Redesigning a nanobody against a STAS domain protein

The target was a STAS domain-containing protein from Planctomycetota: MRISHEDHGVTSLVALAGDFLEESCEVFKKTVSERFESGIRNIVLDMTGVAVIDSVGLESLLWVNDESTRNSGRFKMVGIGGNVSEALNVTRLVRRFDLEESVESAARSLR

The starting nanobody, numbered sequentially along its chain: QVQLQESGGGLVQPGGSLRLSCAASGRTSSSYFMGWFRQAPGKGREFVASILWNTDYTDYTDSVKGRFTISRDNAKNTMYLQMNNLKPEDTATYYCARYEIRAGGGGIGRYEHWGQGTQVTVSS

Computed backbone of the complex, before any changes:
Amino acid sequence: MRISHEDHGVTSLVALAGDFLEESCEVFKKTVSERFESGIRNIVLDMTGVAVIDSVGLESLLWVNDESTRNSGRFKMVGIGGNVSEALNVTRLVRRFDLEESVESAARSLR
Amino acid sequence: QVQLQESGGGLVQPGGSLRLSCAASGRTSSSYFMGWFRQAPGKGREFVASILWNTDYTDYTDSVKGRFTISRDNAKNTMYLQMNNLKPEDTATYYCARYEIRAGGGGIGRYEHWGQGTQVTVSS
């Protein structure tokens, strides 16, 4: 899985491309931790490039949500569709996350 | 292979308490869901509570919130359901389940294991 980020103020726009599976989660958590250590408070996660996720990937999303709250920030996800959306529904996680229609909408809501 | 063994069911009066246990063996993943489901006679199996192992995530069906508490003991690889203020409508067979999901490649794969069930009867 490839991970990229672009920081704007205290918000980091993090984009994922590839499979969000157990073997990717350590690198993902490290990347997000580094953003928080750099002074970021809010994470906008673009999952448009993610078509495959497992239970460990879902745990990693919960982790980011909790870490953002602990750091007095917000966590938003965009690009949720297809199989990822179904995974959130069948695990009863959909209400735990703040889902936005676009990166632009998510960024606007964090002002 | 995952094996699940429930215990702690029984007959109790309304307002009473029971604590269910689910001992698990054969762990293969660092993150998975464990949960309690129940089935009353003539009804479908319904969700009661769940935990994402090794996290603080818990979830409950509305009818048990504030009365039931799901918890875990990592050292014993055991999940618990503390059931307080029991009501006649809580009468059911309670099942422990462990499940993982993988979404993608044309659908959702589910890997589920179920215990044999333990009877909870709330009656005067």

All structures and shifts in binding described here were computed from predicted interfaces, not measured.

1. The first change was Y57F, in the binder's CDR2 loop. Tyr57 lay against the target's Leu62, Leu93 and Arg96 and hydrogen-bonded to the backbone of its Arg92. The change was predicted to boost binding, and the variant became the incumbent, the best design so far. Phe57 gave up the hydrogen bond but kept the packing, suggesting that this leucine-lined patch suited a ring without a polar hydroxyl.

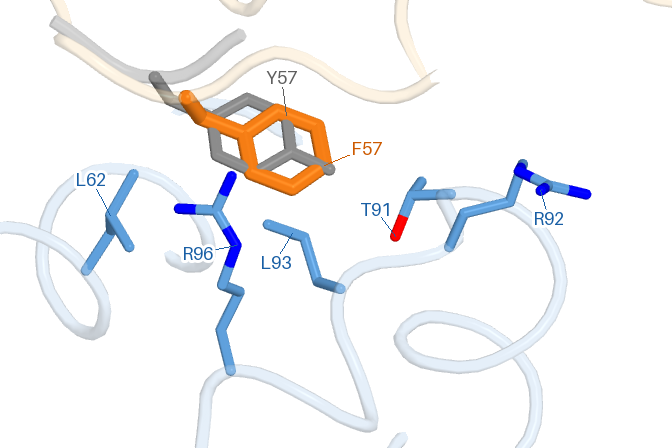
Y57F, with the old side chain in gray, the new one in orange, and target Leu62, Thr91, Arg92, Leu93 and Arg96 in blue. Throughout, dashed lines are the polar contacts of just the one model drawn; only those that persist from model to model count as bonds in the text.

2. G105E, R110P and E112F came together in CDR3. Gly105 had grazed target Val52 and Asn83, Arg110 had brushed target Val90, and Glu112 had no lasting partner. The predicted effect was strongly positive, and all three were carried forward. Pro110 settled against Val90, while Glu105 and Phe112 made no consistent contact. Replacing charged side chains with nonpolar ones near a valine may have helped, though this trial could not apportion the credit.

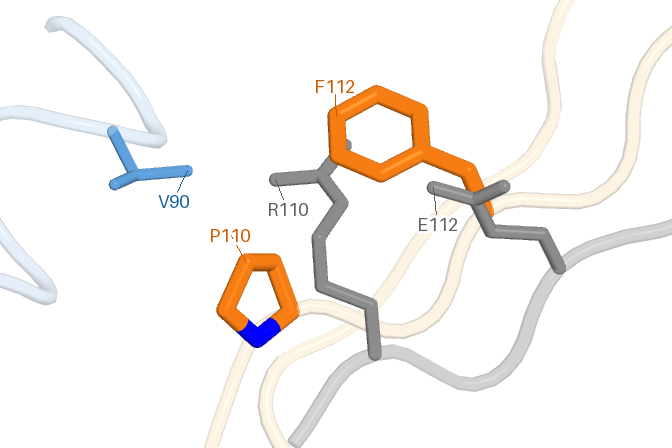
R110P and E112F beside target Val90.

3. This trial combined F33W, F57V and D59W. In CDR1, Phe33 rested on target Thr91 and Leu93; in CDR2, Phe57 covered target Leu62, Leu93 and Arg96, and Asp59 formed a salt bridge with target Arg92. The combination was predicted to diminish binding greatly. The binder could no longer be placed reliably, so there were no new contacts to interpret. Crowding by the tryptophans, the missing ring at 57 and the lost charge were all plausible causes.

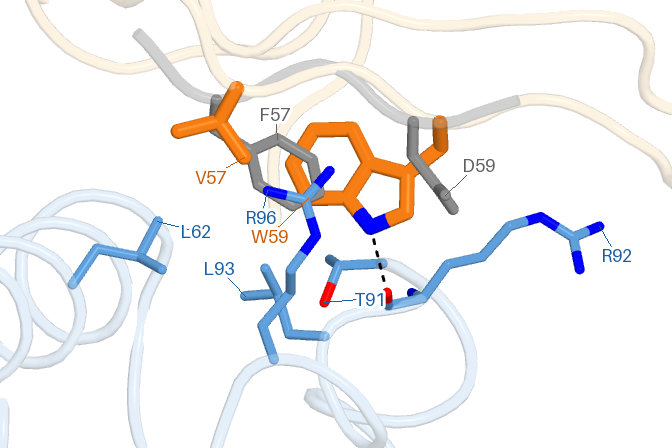
D59W and F57V with target Leu62, Thr91, Arg92, Leu93 and Arg96.

4. Next came S31T, F57Y and D59S. Ser31 sat against target Ser55 and Val56, Phe57 occupied the leucine patch, and Asp59 paired with target Arg92. The predicted effect was strongly negative. The binder shifted: Thr31 kept the same neighbors, Tyr57 left target Leu93 and hydrogen-bonded to target Asp66, and Ser59 bonded to the Arg92 backbone. Losing the salt bridge while restoring the ring's hydroxyl probably unsettled CDR2.

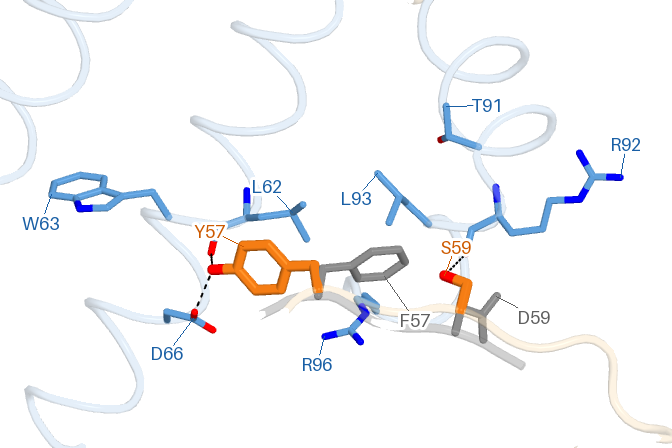
F57Y and D59S near target Leu62, Asp66, Arg92, Leu93 and Arg96.

5. F33T, D59E and I101H altered all three loops. Phe33 touched target Thr91 and Leu93, and Asp59 held target Arg92. Ile101 nestled against target Asp54, Ala87 and Thr91, its backbone hydrogen-bonded to target Ser55. Together the changes were predicted to diminish binding sharply, and no trustworthy arrangement of the complex emerged. Making two hydrophobic interface residues more polar may have been responsible.

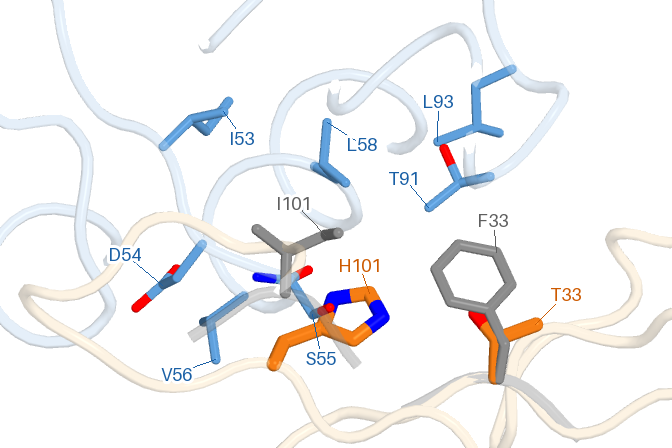
I101H and F33T, laid onto the earlier design's pose, near target Asp54, Ser55, Leu58, Thr91 and Leu93.

6. S31D and T58S replaced Ser31, which lay against target Ser55 and Val56, and Thr58, whose backbone hydrogen-bonded to target Arg96. The pair had a large negative effect on predicted binding. In a shifted pose, Asp31 hydrogen-bonded to Ser55 but sat close to target Asp54, and Ser58 lost hold of Arg96. Repulsion between the aspartates was a likely contributor, although neither change was tested alone.

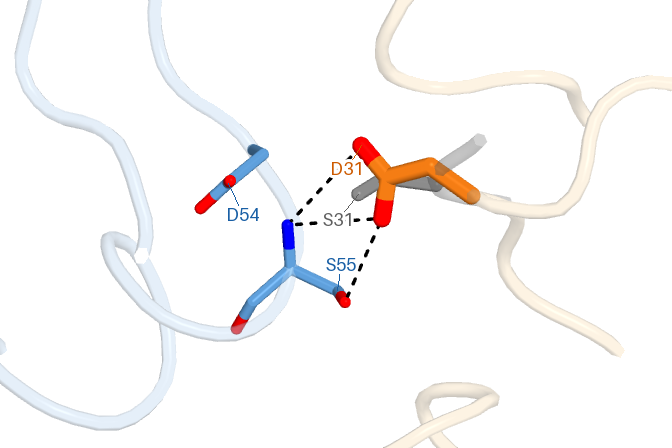
S31D beside target Asp54 and Ser55, with the old binder laid onto the new pose.

7. F57Y, T58Y and I101Q were tried together. Phe57 covered the leucine patch, Thr58 bonded through its backbone to target Arg96, and Ile101 engaged target Asp54, Ser55, Ala87 and Thr91. The set was predicted to diminish binding severely. The binder moved, Tyr57 lost target Leu93, and Tyr58 retained the backbone bond. Gln101 lay along target Val52, Ile53 and Asp54 without the bonds to Ser55, perhaps because a polar amide fitted the isoleucine's niche poorly.

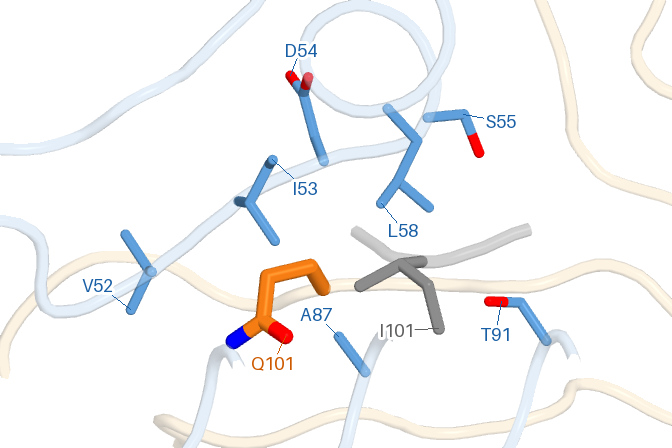
I101Q among target Val52, Ile53, Asp54, Ser55, Ala87 and Thr91.

8. E100Q removed the charge from the binder's Glu100, which only skimmed target Ser55. The predicted effect was negative. Gln100 remained just as peripheral, while binder Ile101 lost its contact with target Asp54 and binder Ala103 gained contacts with target Ile53 and Asn83. These mixed adjustments did not clearly explain the result.

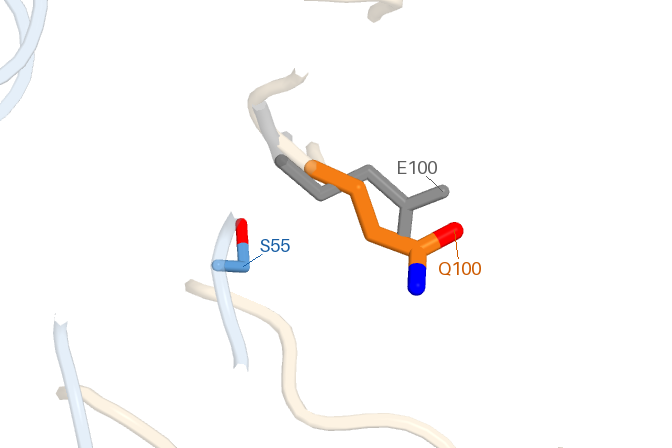
E100Q next to target Ser55.

9. A103R and G106S changed two small CDR3 residues. Ala103 had lightly touched target Leu21 and Val52, and Gly106 had no regular partner. The pair was predicted to boost binding and joined the incumbent. Arg103 only grazed target Leu21 and Glu23, and Ser106 stayed unengaged, but binder Ile108 now met target Leu21 and binder Phe112 met target Val90. The benefit may therefore have been indirect, arising from a better-seated loop.

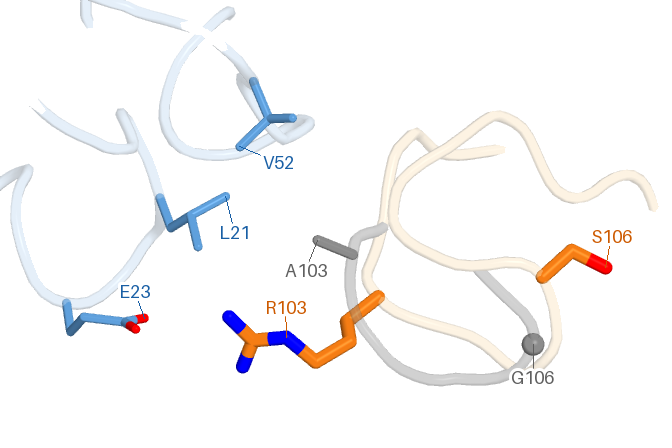
A103R and G106S with target Leu21, Glu23 and Val52.

10. S30G removed the CDR1 side chain that hydrogen-bonded to target Glu22. The predicted effect was roughly neutral, so the incumbent kept Ser30. Gly30 made no lasting contact, while binder Arg103 gained a salt bridge with target Glu23. Either the serine's bond was worth little, as is common where water can substitute, or the new pairing offset its loss.

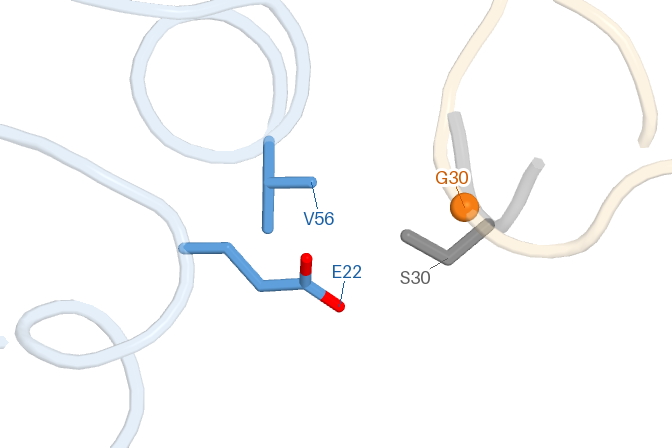
S30G near target Glu22 and Val56.

11. Y99T was paired with I101Q. Tyr99 made glancing contact with target Val90, and Ile101 held its place among target Asp54, Ser55, Ala87 and Thr91. The predicted effect was heavily negative. As the pose shifted, Thr99 had no steady partner, Gln101 kept only Asp54, and binder Asp59 lost its salt bridge to target Arg92. The resemblance to trial 7 suggested that Ile101 helped position the binder, though both trials included other changes.

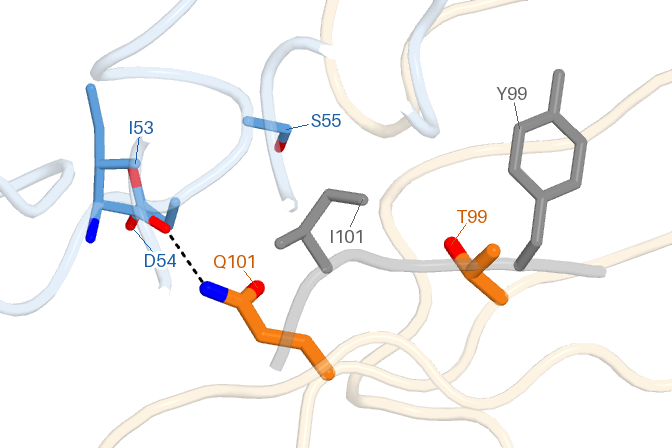
I101Q and Y99T near target Ile53, Asp54 and Ser55, with the old binder laid onto the new pose.

12. F33L, L52Y and P110W replaced residues that rested on the target: Phe33 on Thr91 and Leu93, Leu52 on Glu59, and Pro110 on Val90. This variant was predicted to diminish binding. Tyr52 spread across target Leu58, Glu59, Leu62 and Leu93, and Trp110 reached target Thr91 as well as Val90. However, Leu33 lost Leu93, binder Ile101 lost Thr91, and binder Phe112 lost Val90. The new rings may have added contact at the expense of better-fitting existing ones.

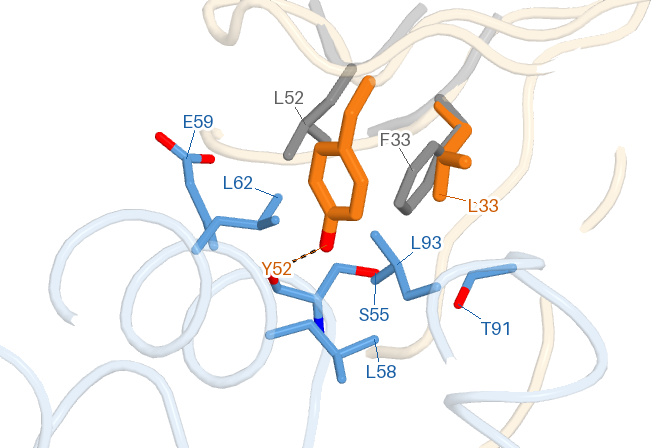
L52Y and F33L with target Ser55, Leu58, Glu59, Leu62, Thr91 and Leu93.

13. F112E restored the starting glutamate in place of Phe112, which leaned on target Val90. This single change was predicted to diminish binding greatly. Glu112 found no stable partner, and binder Asp59 lost its salt bridge to target Arg92, although binder Arg103 gained one to target Glu23. The trial isolated the value of Phe112, probably because a ring can shield a valine from water whereas a carboxylate prefers to stay solvated.

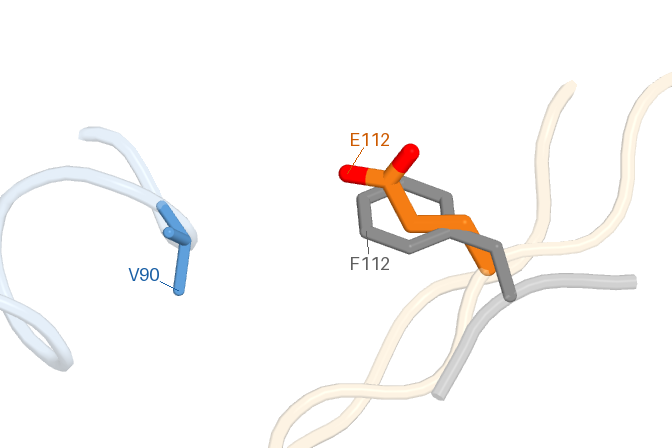
F112E beside target Val90.

14. F33H and F112V exchanged two binder rings, Phe33 on target Thr91 and Leu93 and Phe112 on target Val90. A strongly negative effect was predicted. His33 kept only Thr91, and neither Val112 nor binder Pro110 held on to Val90. Being hydrophobic was perhaps not enough at 112 without the reach of a ring, but the smaller, more polar histidine could also have been costly.

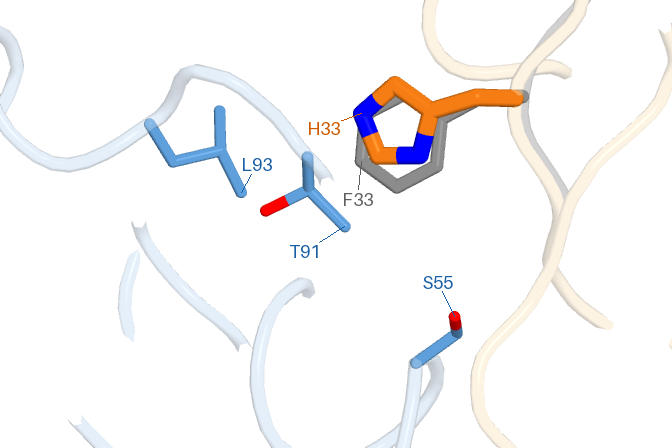
F33H near target Ser55, Thr91 and Leu93.

15. S31N and L52A involved two neighbors of target Glu59. Ser31 hydrogen-bonded to it while touching target Ser55 and Val56, and Leu52 lay against it. The changes were predicted to diminish binding substantially. Asn31 kept the hydrogen bond but left Ser55, Ala52 fell out of contact, and binder Ser30 lost its bond to target Glu22. Alanine probably left a gap, and asparagine may have nudged CDR1 aside.

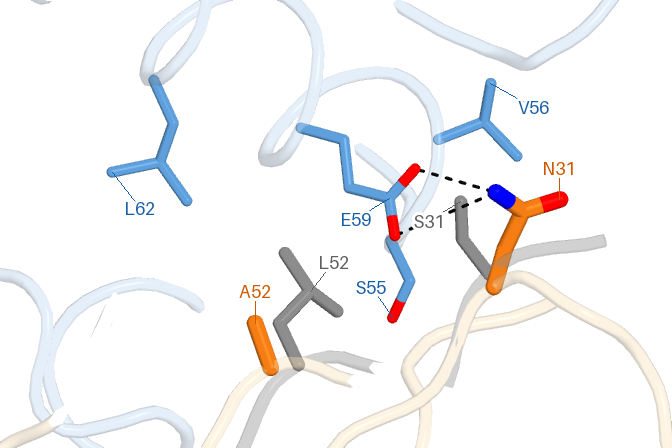
S31N and L52A with target Ser55, Val56, Glu59 and Leu62.

16. T55I replaced the binder's Thr55, which rested against target Glu59. Predicted binding was essentially unchanged, and the incumbent stood. Ile55 touched target Leu62 instead, binder Asp59 gained a salt bridge with target Arg96, and binder Phe33 lost target Leu93. The gains and losses apparently balanced.

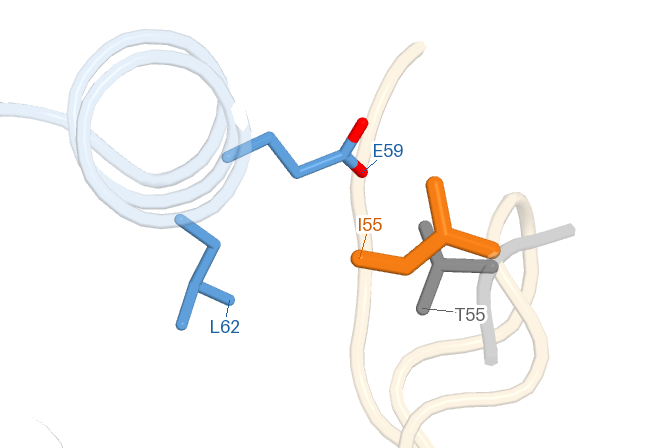
T55I near target Glu59 and Leu62.

17. F33Y, D59G and F112Y added hydroxyls to two rings and removed an acid. Phe33 had contacted target Thr91 and Leu93, Asp59 target Arg92, and Phe112 target Val90. The predicted effect was severely negative, with no dependable pose to inspect. Sacrificing the salt bridge or pressing hydroxyls against nonpolar surface could each have contributed.

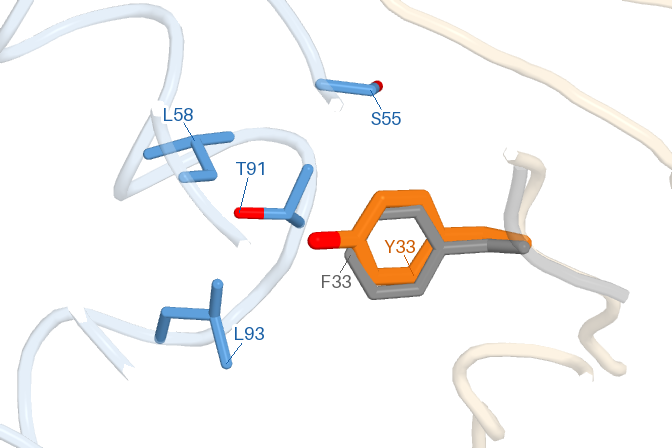
F33Y with target Ser55, Leu58, Thr91 and Leu93.

18. S30L, S31E and L52F enlarged three side chains. Ser30 had bonded to target Glu22, Ser31 had engaged target Ser55, Val56 and Glu59, and Leu52 had also touched Glu59. The trio was predicted to diminish binding. Leu30 and Glu31 kept their neighbors but lost the hydrogen bonds, while Phe52 extended over target Ser55, Leu58, Glu59 and Leu62. Placing an acid against Glu59 may have outweighed the broader packing.

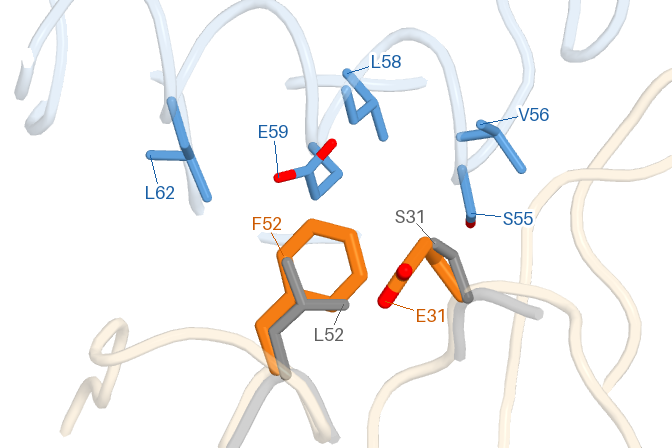
S31E and L52F among target Ser55, Val56, Leu58, Glu59 and Leu62.

19. S31H and I101Y introduced rings at Ser31, beside target Ser55, Val56 and Glu59, and at Ile101, beside target Asp54, Ser55, Ala87 and Thr91. The predicted effect was strongly negative. His31 kept Val56 and the bond to Glu59. Tyr101 preserved the backbone bonds to Ser55 and added hydrogen bonds to target Asn83 and Glu86, but lost Asp54 and Thr91. Binder Ser30 and Ile108 also let go of target Glu22 and Leu21, respectively, suggesting that the added bulk disturbed the surrounding fit.

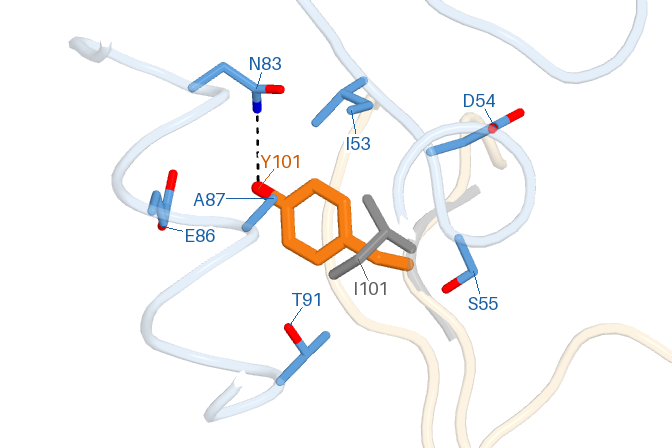
I101Y with target Asp54, Ser55, Asn83, Glu86, Ala87 and Thr91.

The best design overall was the incumbent from trial 9, carrying Y57F, A103R, G105E, G106S, R110P and E112F. It had a confidently modelled interface and was predicted to bind far better than the starting nanobody.

Its sequence: QVQLQESGGGLVQPGGSLRLSCAASGRTSSSYFMGWFRQAPGKGREFVASILWNTDFTDYTDSVKGRFTISRDNAKNTMYLQMNNLKPEDTATYYCARYEIRRGESGIGPYFHWGQGTQVTVSS

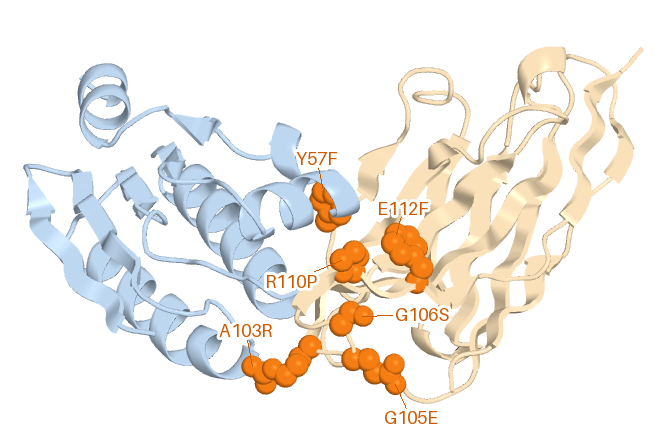
The final complex, with the target in pale blue, the binder in pale orange and the side chains that differ from the start as orange spheres.

Against this target, the predictions favored well-fitted nonpolar side chains on its helices. Binder Phe57 covered target Leu62, Leu93 and Arg96, binder Phe33 met target Thr91 and Leu93, and binder Pro110 and Phe112 shared target Val90. Binder Ile101 combined packing with backbone hydrogen bonds to target Ser55. Around these, the favored design kept a small, uncharged Ser31 and a medium-sized Leu52 by target Glu59, and paired its own Asp59 and Asp62 with the target's Arg92 and Arg95. Single changes supported the phenylalanines at 57 and 112 and the glutamate at 100, whereas the preferences at 31, 33, 52, 59, 101 and 110 were inferred from combined changes. Positions 30 and 55 tolerated glycine and isoleucine, respectively.

The predictions disfavored variants that put an acid at binder position 31, near target Asp54 and Glu59, replaced Phe33 or Asp59, or placed more polar side chains at 57, 101 or 112. Larger side chains with extra contacts did not rescue variants in which the existing packing or hydrogen bonds were lost.